# Shaping a Nanobody Against a GYD Domain Protein, Change by Change

The target is a GYD domain-containing protein from Archaea, and the binder is a nanobody. Residue numbers run sequentially along each chain as shown.

Target sequence: MLFVSQLRVMPGQLDEATRLFKRPRLPNNVMVHEFFALFGKPDAIVIFEAPDASTAADFVTQFSHVAETITSLALPIEELKWTSPA
Starting binder sequence: QVQLVEYGGGSVQAGGYLRLSCVASGSNFTNYIMGWYRQAPGKERELVASINSEDFINYADSVKGRFTISRDNAKNTVYLQMNSLKPEDTAVYYCAAREKFSVKRDYWGQGTQVTVSS

The two are predicted to dock like this:
Amino acid sequence: MLFVSQLRVMPGQLDEATRLFKRPRLPNNVMVHEFFALFGKPDAIVIFEAPDASTAADFVTQFSHVAETITSLALPIEELKWTSPA
Amino acid sequence: QVQLVEYGGGSVQAGGYLRLSCVASGSNFTNYIMGWYRQAPGKERELVASINSEDFINYADSVKGRFTISRDNAKNTVYLQMNSLKPEDTAVYYCAAREKFSVKRDYWGQGTQVTVSS
């Protein structure tokens, strides 16, 4: 399953957040696709795979003491199937 | 669109070491998360280690501290150094490439046998 987490660094935590973002702990079966620093908000985005929501939470919660996080399940746009209203 | 060839499998005694390598061809190597998987007889294929183009690394708990994954982007090669080998490490080891931003587009090598005798 693919996830996108938005990370907004808390006031006063920039140095610790930067160190952690550069060397996060990856739980078993988590694969990081990309990890970007942004020059706006949110302060960073990580795109990663995890086998389930519990494992995704284990990965993201390591950032909770330095950043507010919003995590979304993601699907590559070409894999999206939907029925359009007529 | 990426082809993978593994090298370095073989037989060793417990406590020994082996180094596996996997050479990729056919596509931009930095578009892939590289990994080593293994499958023992009667078991499901399991992730051993993975590494993305920025050296974000994952290890299975059973190999942490004993195995080291690395990659050389200039040589399109990923390595697995296996130290302190145990009989339970006996398996076919597969190199795999996961295309970034895909959840189902994998490319696999043919596998190399690693046998660890007591």

Both the structures and the verdicts here are computed: a model builds each interface and scores it, and nothing is measured in a laboratory.

The target site combines three surfaces. A strand from Met31 to Phe35 runs through the middle. Beside it lies a loop containing Pro24, Leu26, Pro27 and Asn28. On the other side are Met1, Leu2, Pro76 and an acidic group: Glu49, Glu78 and Glu79, with Glu34 on the central strand.

In the starting binder, CDR2 covers the loop and strand through Asn52, Phe56 and Asn58. CDR3 brings Arg98 and Lys100 to Glu49 and Glu34 as salt bridges, while Phe101 lies against His33, Glu34 and Ile47. Each mutant below is compared with the baseline, the best design so far.

## E99Q

E99Q is predicted to render the binder neither more nor less potent at binding the target, so the baseline stays. Binder Glu99, in CDR3, only grazes target His33, and Gln99 does the same. Removing a charge probably matters little where contact is this slight.

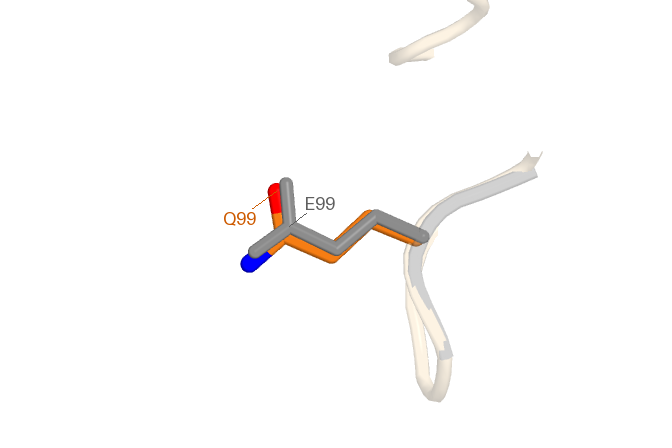
Close-up of E99Q, with the old side chain in gray and the new one in orange; no target residue is close enough to be drawn. In every panel, a dashed line is a polar contact in that particular model; the text follows the consensus of the predictions, so the two can differ.

## I33L and V103L

In the I33L and V103L mutant, recognition of the target is predicted to be poorer, and the baseline stays. Leu33, in CDR1, still touches target Met31 and His33, as Ile33 does. Leu103, in CDR3, keeps Glu49 and adds Met1 and Leu2. Elsewhere, binder Leu47 loses Met31. The listed contacts don't clearly explain the decline, and the two changes are not separated.

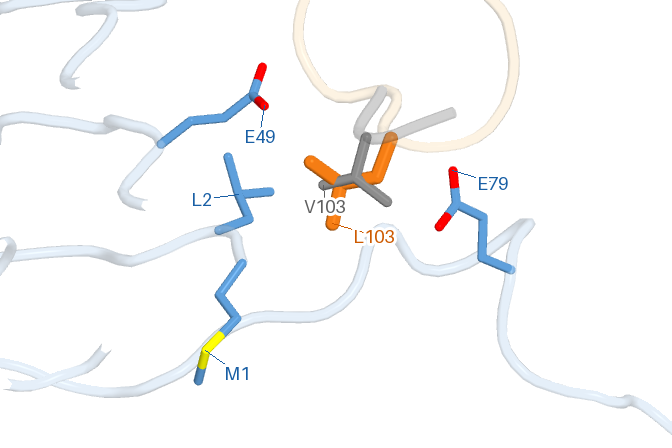
Close-up of V103L beside target residues Met1, Leu2, Glu49 and Glu79.

## S102Y and V103R

The interaction between the target and the S102Y and V103R mutant is predicted to benefit, and this mutant becomes the baseline. Ser102 has only marginal contact with target His33 and Glu49, whereas Tyr102 rests against Glu78. Arg103 gives up Val103's contact with Glu49, but reaches Leu2 and forms a salt bridge with Glu79. A positive charge plausibly suits this acidic edge, though the pair shares the credit.

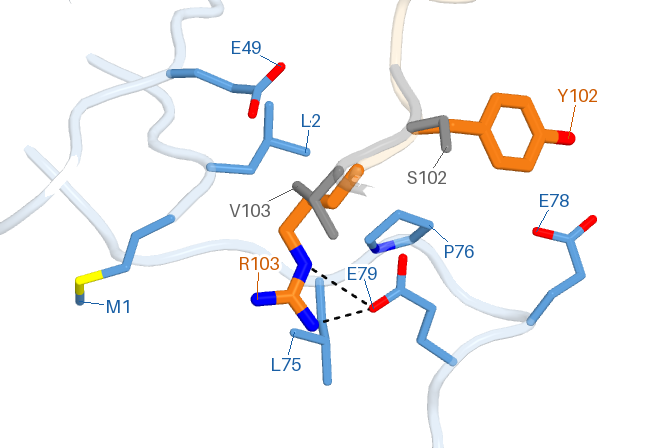
Close-up of S102Y and V103R near target residues Leu2, Pro76, Glu78 and Glu79.

## F56Y

F56Y vs. the baseline, in predicted binding: advantage to the mutant, which becomes the new baseline. Phe56, in CDR2, nestles against target Pro24, Val32 and Phe35. Tyr56 keeps all three contacts, and its side chain adds a hydrogen bond to the backbone of Phe21. The likely benefit is a polar group gained without losing the aromatic ring.

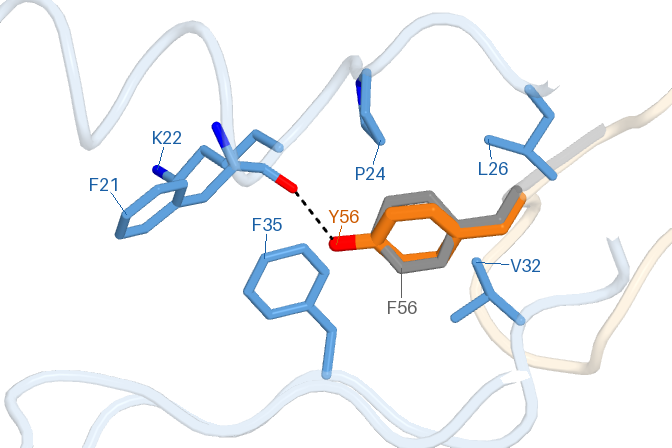
Close-up of F56Y among target residues Phe21, Pro24, Val32 and Phe35.

## E54Q and R103V

Predicted affinity after E54Q and R103V stands above that of the baseline, and the mutant is carried forward. Glu54, in CDR2, has no steady partner. Gln54 lies against target Glu34, and its side chain hydrogen-bonds to the backbone of Phe35. Val103 restores the starting residue, keeping Leu2 but losing Met1 and the salt bridge with Glu79. Tyr102 gains contact with Glu79, while binder Asn58 and Arg105 each lose contacts. Removing a negative charge near Glu34 may help, but the pair is not separated.

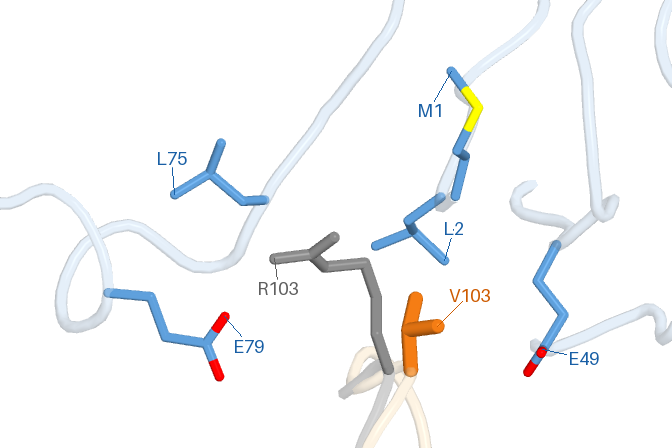
Close-up of R103V near target residues Met1, Leu2, Glu49 and Glu79.

## F101G and Y102H

Consider F101G and Y102H. Relative to the baseline, the predicted affinity of this binder for the target is lowered, and the baseline stays. Gly101 keeps the backbone hydrogen bond to target His33 but loses Phe101's contacts with His33, Glu34 and Ile47. His102 retains the hydrogen bond to Glu78 but leaves Pro76 and Glu79. The missing bulk at 101 is a plausible cause, though both positions change.

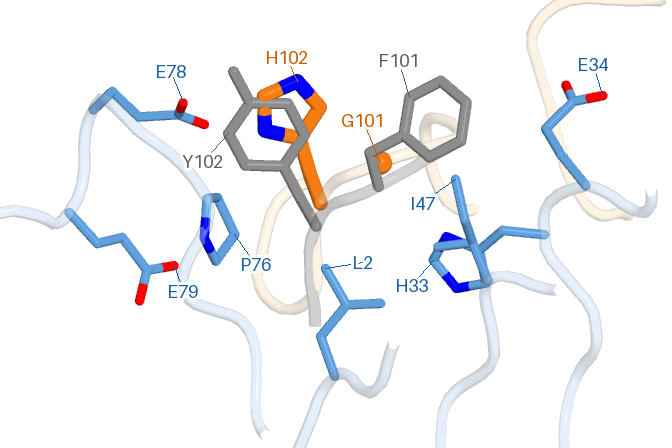
Close-up of F101G and Y102H near target residues His33, Glu34, Ile47 and Glu78.

## S53M and F101Y

S53M and F101Y together are predicted to leave the binder about as potent as before, and the baseline stays. Ser53, in CDR2, is only marginally near target Glu34, and Met53 finds no steady partner. Tyr101 keeps every contact Phe101 makes: the backbone bond to His33 and the packing against His33, Glu34 and Ile47. Either aromatic ring appears able to fill this spot.

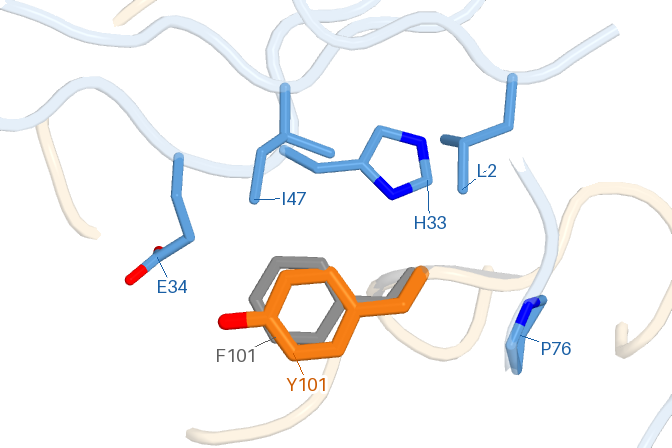
Close-up of F101Y near target residues His33, Glu34 and Ile47.

## Y56R and Y102Q

In the Y56R and Y102Q mutant, recognition of the target is predicted to be much poorer, so the baseline stays. Arg56 keeps the side-chain hydrogen bond to the backbone of target Phe21 and still meets Val32 and Phe35, but it loses Pro24. Gln102 keeps Pro76 and loses Glu78 and Glu79. A charged, non-aromatic side chain may fit poorly at 56, but the change at 102 clouds the reading.

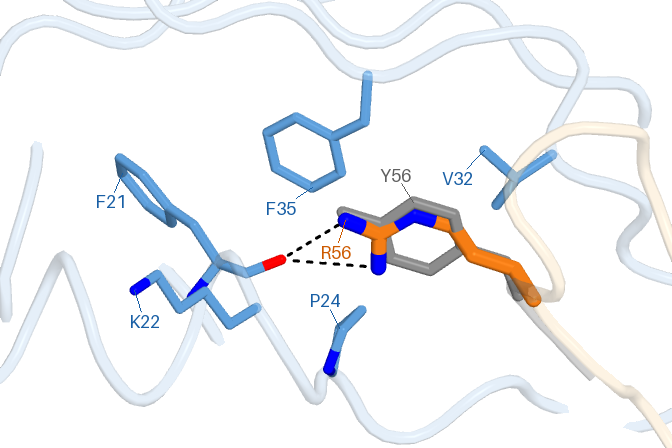
Close-up of Y56R among target residues Phe21, Pro24, Val32 and Phe35.

## Y56V and Y102E

The interaction between the target and the Y56V and Y102E mutant is predicted to suffer badly, and the baseline stays. Val56 touches target Leu26 and Val32, but loses Pro24, Phe35 and the hydrogen bond to Phe21. Glu102 trades Tyr102's contacts for a position near Glu79, where like charges should repel. Either change could contribute to the drop.

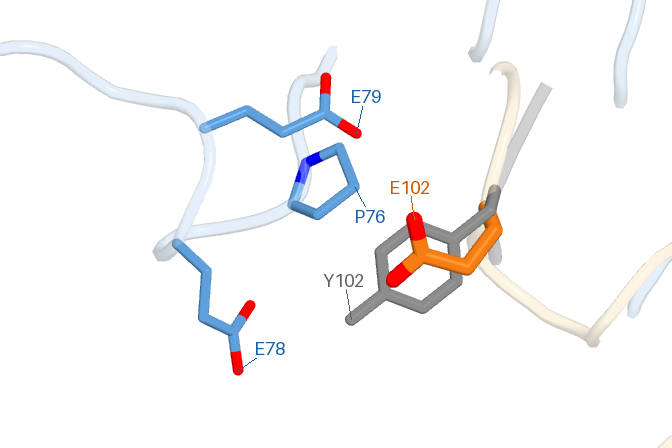
Close-up of Y102E near target residues Pro76, Glu78 and Glu79.

## I33R and I57A

I33R and I57A vs. the baseline, in predicted binding: a large advantage to the baseline, which stays. Ile33 sits against target His33, and Ile57, in CDR2, lightly meets Leu26. In the mutant, the model cannot place either new side chain with confidence. A charged arginine may be a poor substitute for a greasy residue at 33, but the uncertain placement and the second change leave this open.

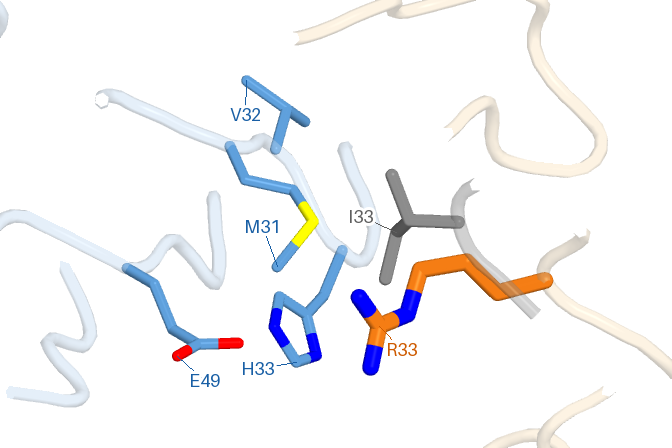
Close-up of I33R near target residues Met31, Val32, His33 and Glu49.

## Y102T

Predicted affinity after Y102T stands level with that of the baseline, which stays. Tyr102 touches target Pro76, Glu78 and Glu79 and hydrogen-bonds to Glu78. Thr102 retains only fleeting contacts, including Pro76 and Glu79. Tyrosine's visible contacts therefore seem to add little to the predicted ranking here.

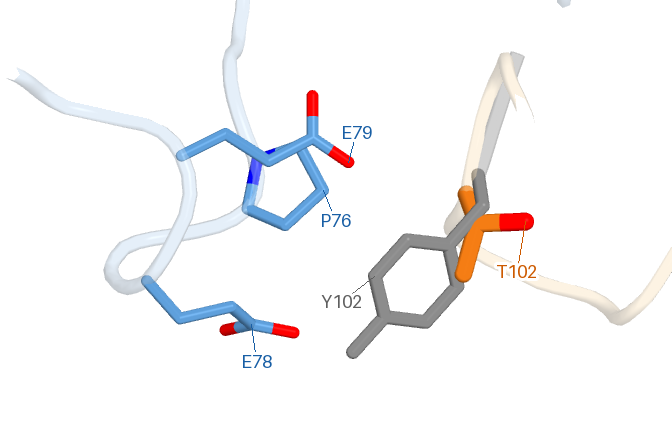
Close-up of Y102T near target residues Pro76, Glu78 and Glu79.

## F101P and Y102I

Consider F101P and Y102I. Relative to the baseline, the predicted affinity of this binder for the target is strongly lowered, and the baseline stays. Pro101 loses the backbone hydrogen bond to target His33 and the contacts with Glu34 and Ile47, though it meets Leu2 and His33. Ile102 keeps only Glu78. Binder Lys104 gains a salt bridge with Glu79, which evidently does not compensate. Losing the aromatic ring at 101 is a likely factor, not an isolated one.

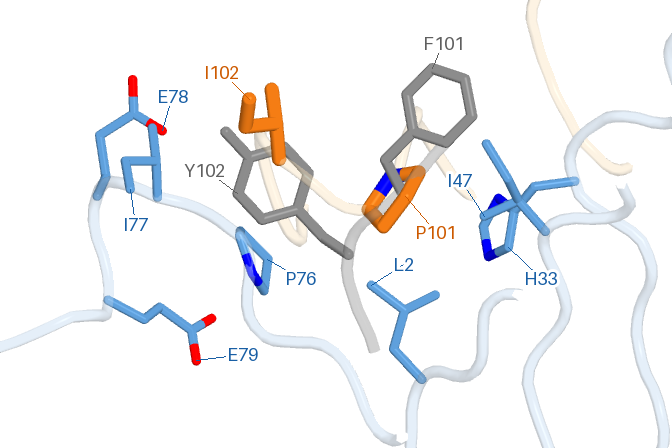
Close-up of F101P and Y102I near target residues Leu2, His33, Ile47 and Glu78.

## S50R and Y59L

S50R and Y59L are predicted to render the binder more potent at binding the target, and this mutant becomes the baseline. Ser50, in CDR2, touches target Met31. Arg50 keeps that contact, and its side chain adds a hydrogen bond to the backbone of Asn28. Leu59 has the same marginal contact with Asn28 as Tyr59. Binder Ser53 also gains a hydrogen bond to Glu34, while Asp61 loses one to Asn28. Arginine's longer, polar side chain is the likelier contributor, but the pair is untested separately.

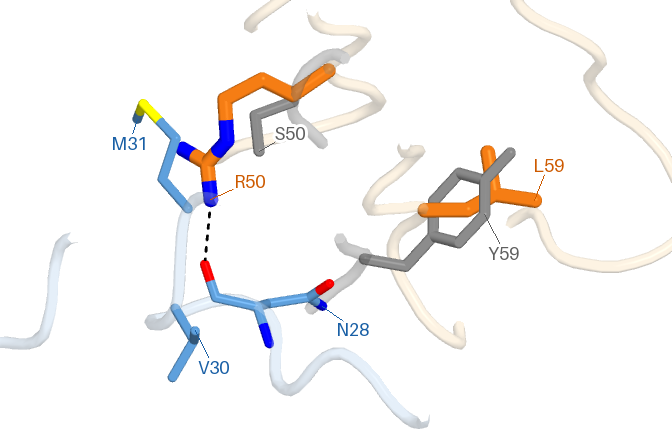
Close-up of S50R and Y59L near target residues Asn28, Val30 and Met31.

## Y56P

In the Y56P mutant, recognition of the target is predicted to be far poorer, and the baseline stays. Tyr56 touches target Pro24, Leu26, Val32 and Phe35 and hydrogen-bonds to the backbone of Phe21. Pro56 has no steady contact. Binder Asn52 also loses its hydrogen bonds to the backbone of Val32 and His33. Proline offers neither the aromatic ring nor the polar group, which plausibly explains the large drop.

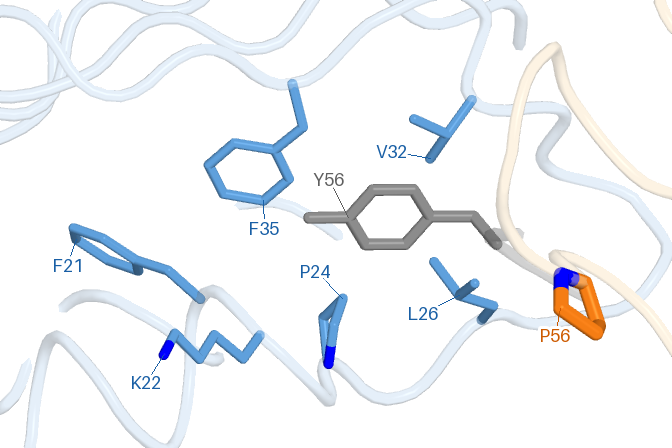
Close-up of Y56P among target residues Phe21, Pro24, Leu26, Val32 and Phe35.

## I33V

The interaction between the target and the I33V mutant is predicted to be essentially unaffected, and the baseline stays. Val33 keeps Ile33's contact with target Met31 but loses the one with His33. A slightly smaller greasy side chain appears sufficient.

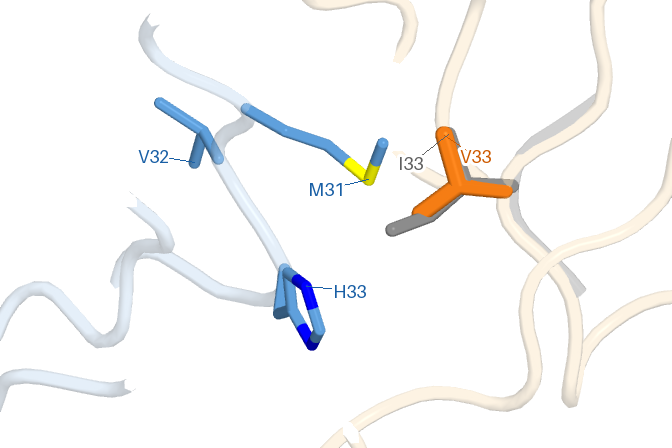
Close-up of I33V near target residues Met31, Val32 and His33.

## F101G and Y102H, on the current baseline

F101G and Y102H vs. the baseline, in predicted binding: advantage to the baseline, which stays. Gly101 again keeps only the backbone bond to target His33. His102 holds Pro76 and the hydrogen bond to Glu78. Binder Arg50 and Arg105 gain salt bridges with Glu49 and Glu78, yet the prediction still falls. Lost bulk at 101 remains the plausible reason.

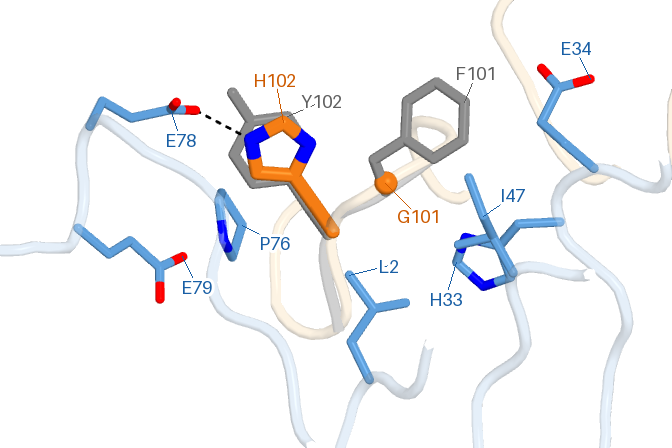
Close-up of F101G and Y102H, made with Arg50 present, near target residues His33, Glu34, Pro76 and Glu78.

## The overall best design

The best design is the S50R and Y59L mutant, which also carries E54Q, F56Y and S102Y. Its predicted binding is far better than the starting binder's.

Final binder sequence: QVQLVEYGGGSVQAGGYLRLSCVASGSNFTNYIMGWYRQAPGKERELVARINSQDYINLADSVKGRFTISRDNAKNTVYLQMNSLKPEDTAVYYCAAREKFYVKRDYWGQGTQVTVSS

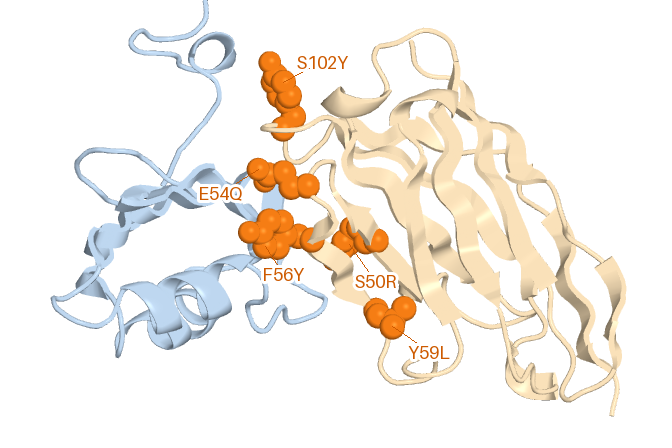
The whole final complex, with the target in pale blue, the binder in pale orange and the side chains that differ from the start as orange spheres.

## What this target wants from a binder

The predictions favor an aromatic side chain with a polar tip at binder position 56, set against Pro24, Val32 and Phe35. Tyrosine beats phenylalanine there, and proline alone is very costly. Arginine and valine also fare badly, though each comes with a change at 102.

Position 101 favors phenylalanine or tyrosine against His33, Glu34 and Ile47. Glycine and proline are best avoided, with the caution that 102 changes alongside them. Position 102 itself looks forgiving: threonine matches tyrosine, though a negative charge near Glu79 is a poor bet.

At 33, isoleucine or valine suits Met31. Leucine and arginine appear only in losing pairs. Arginine at 50 and glutamine at 54 are promising hydrogen-bonding choices, each supported only as part of a pair. Arg98 and Lys100 pair sensibly with Glu49 and Glu34, but neither is ever varied. The broad lesson is to fill the greasy central surface, reach the exposed backbone with polar side chains, and keep negative charge away from the target's glutamates.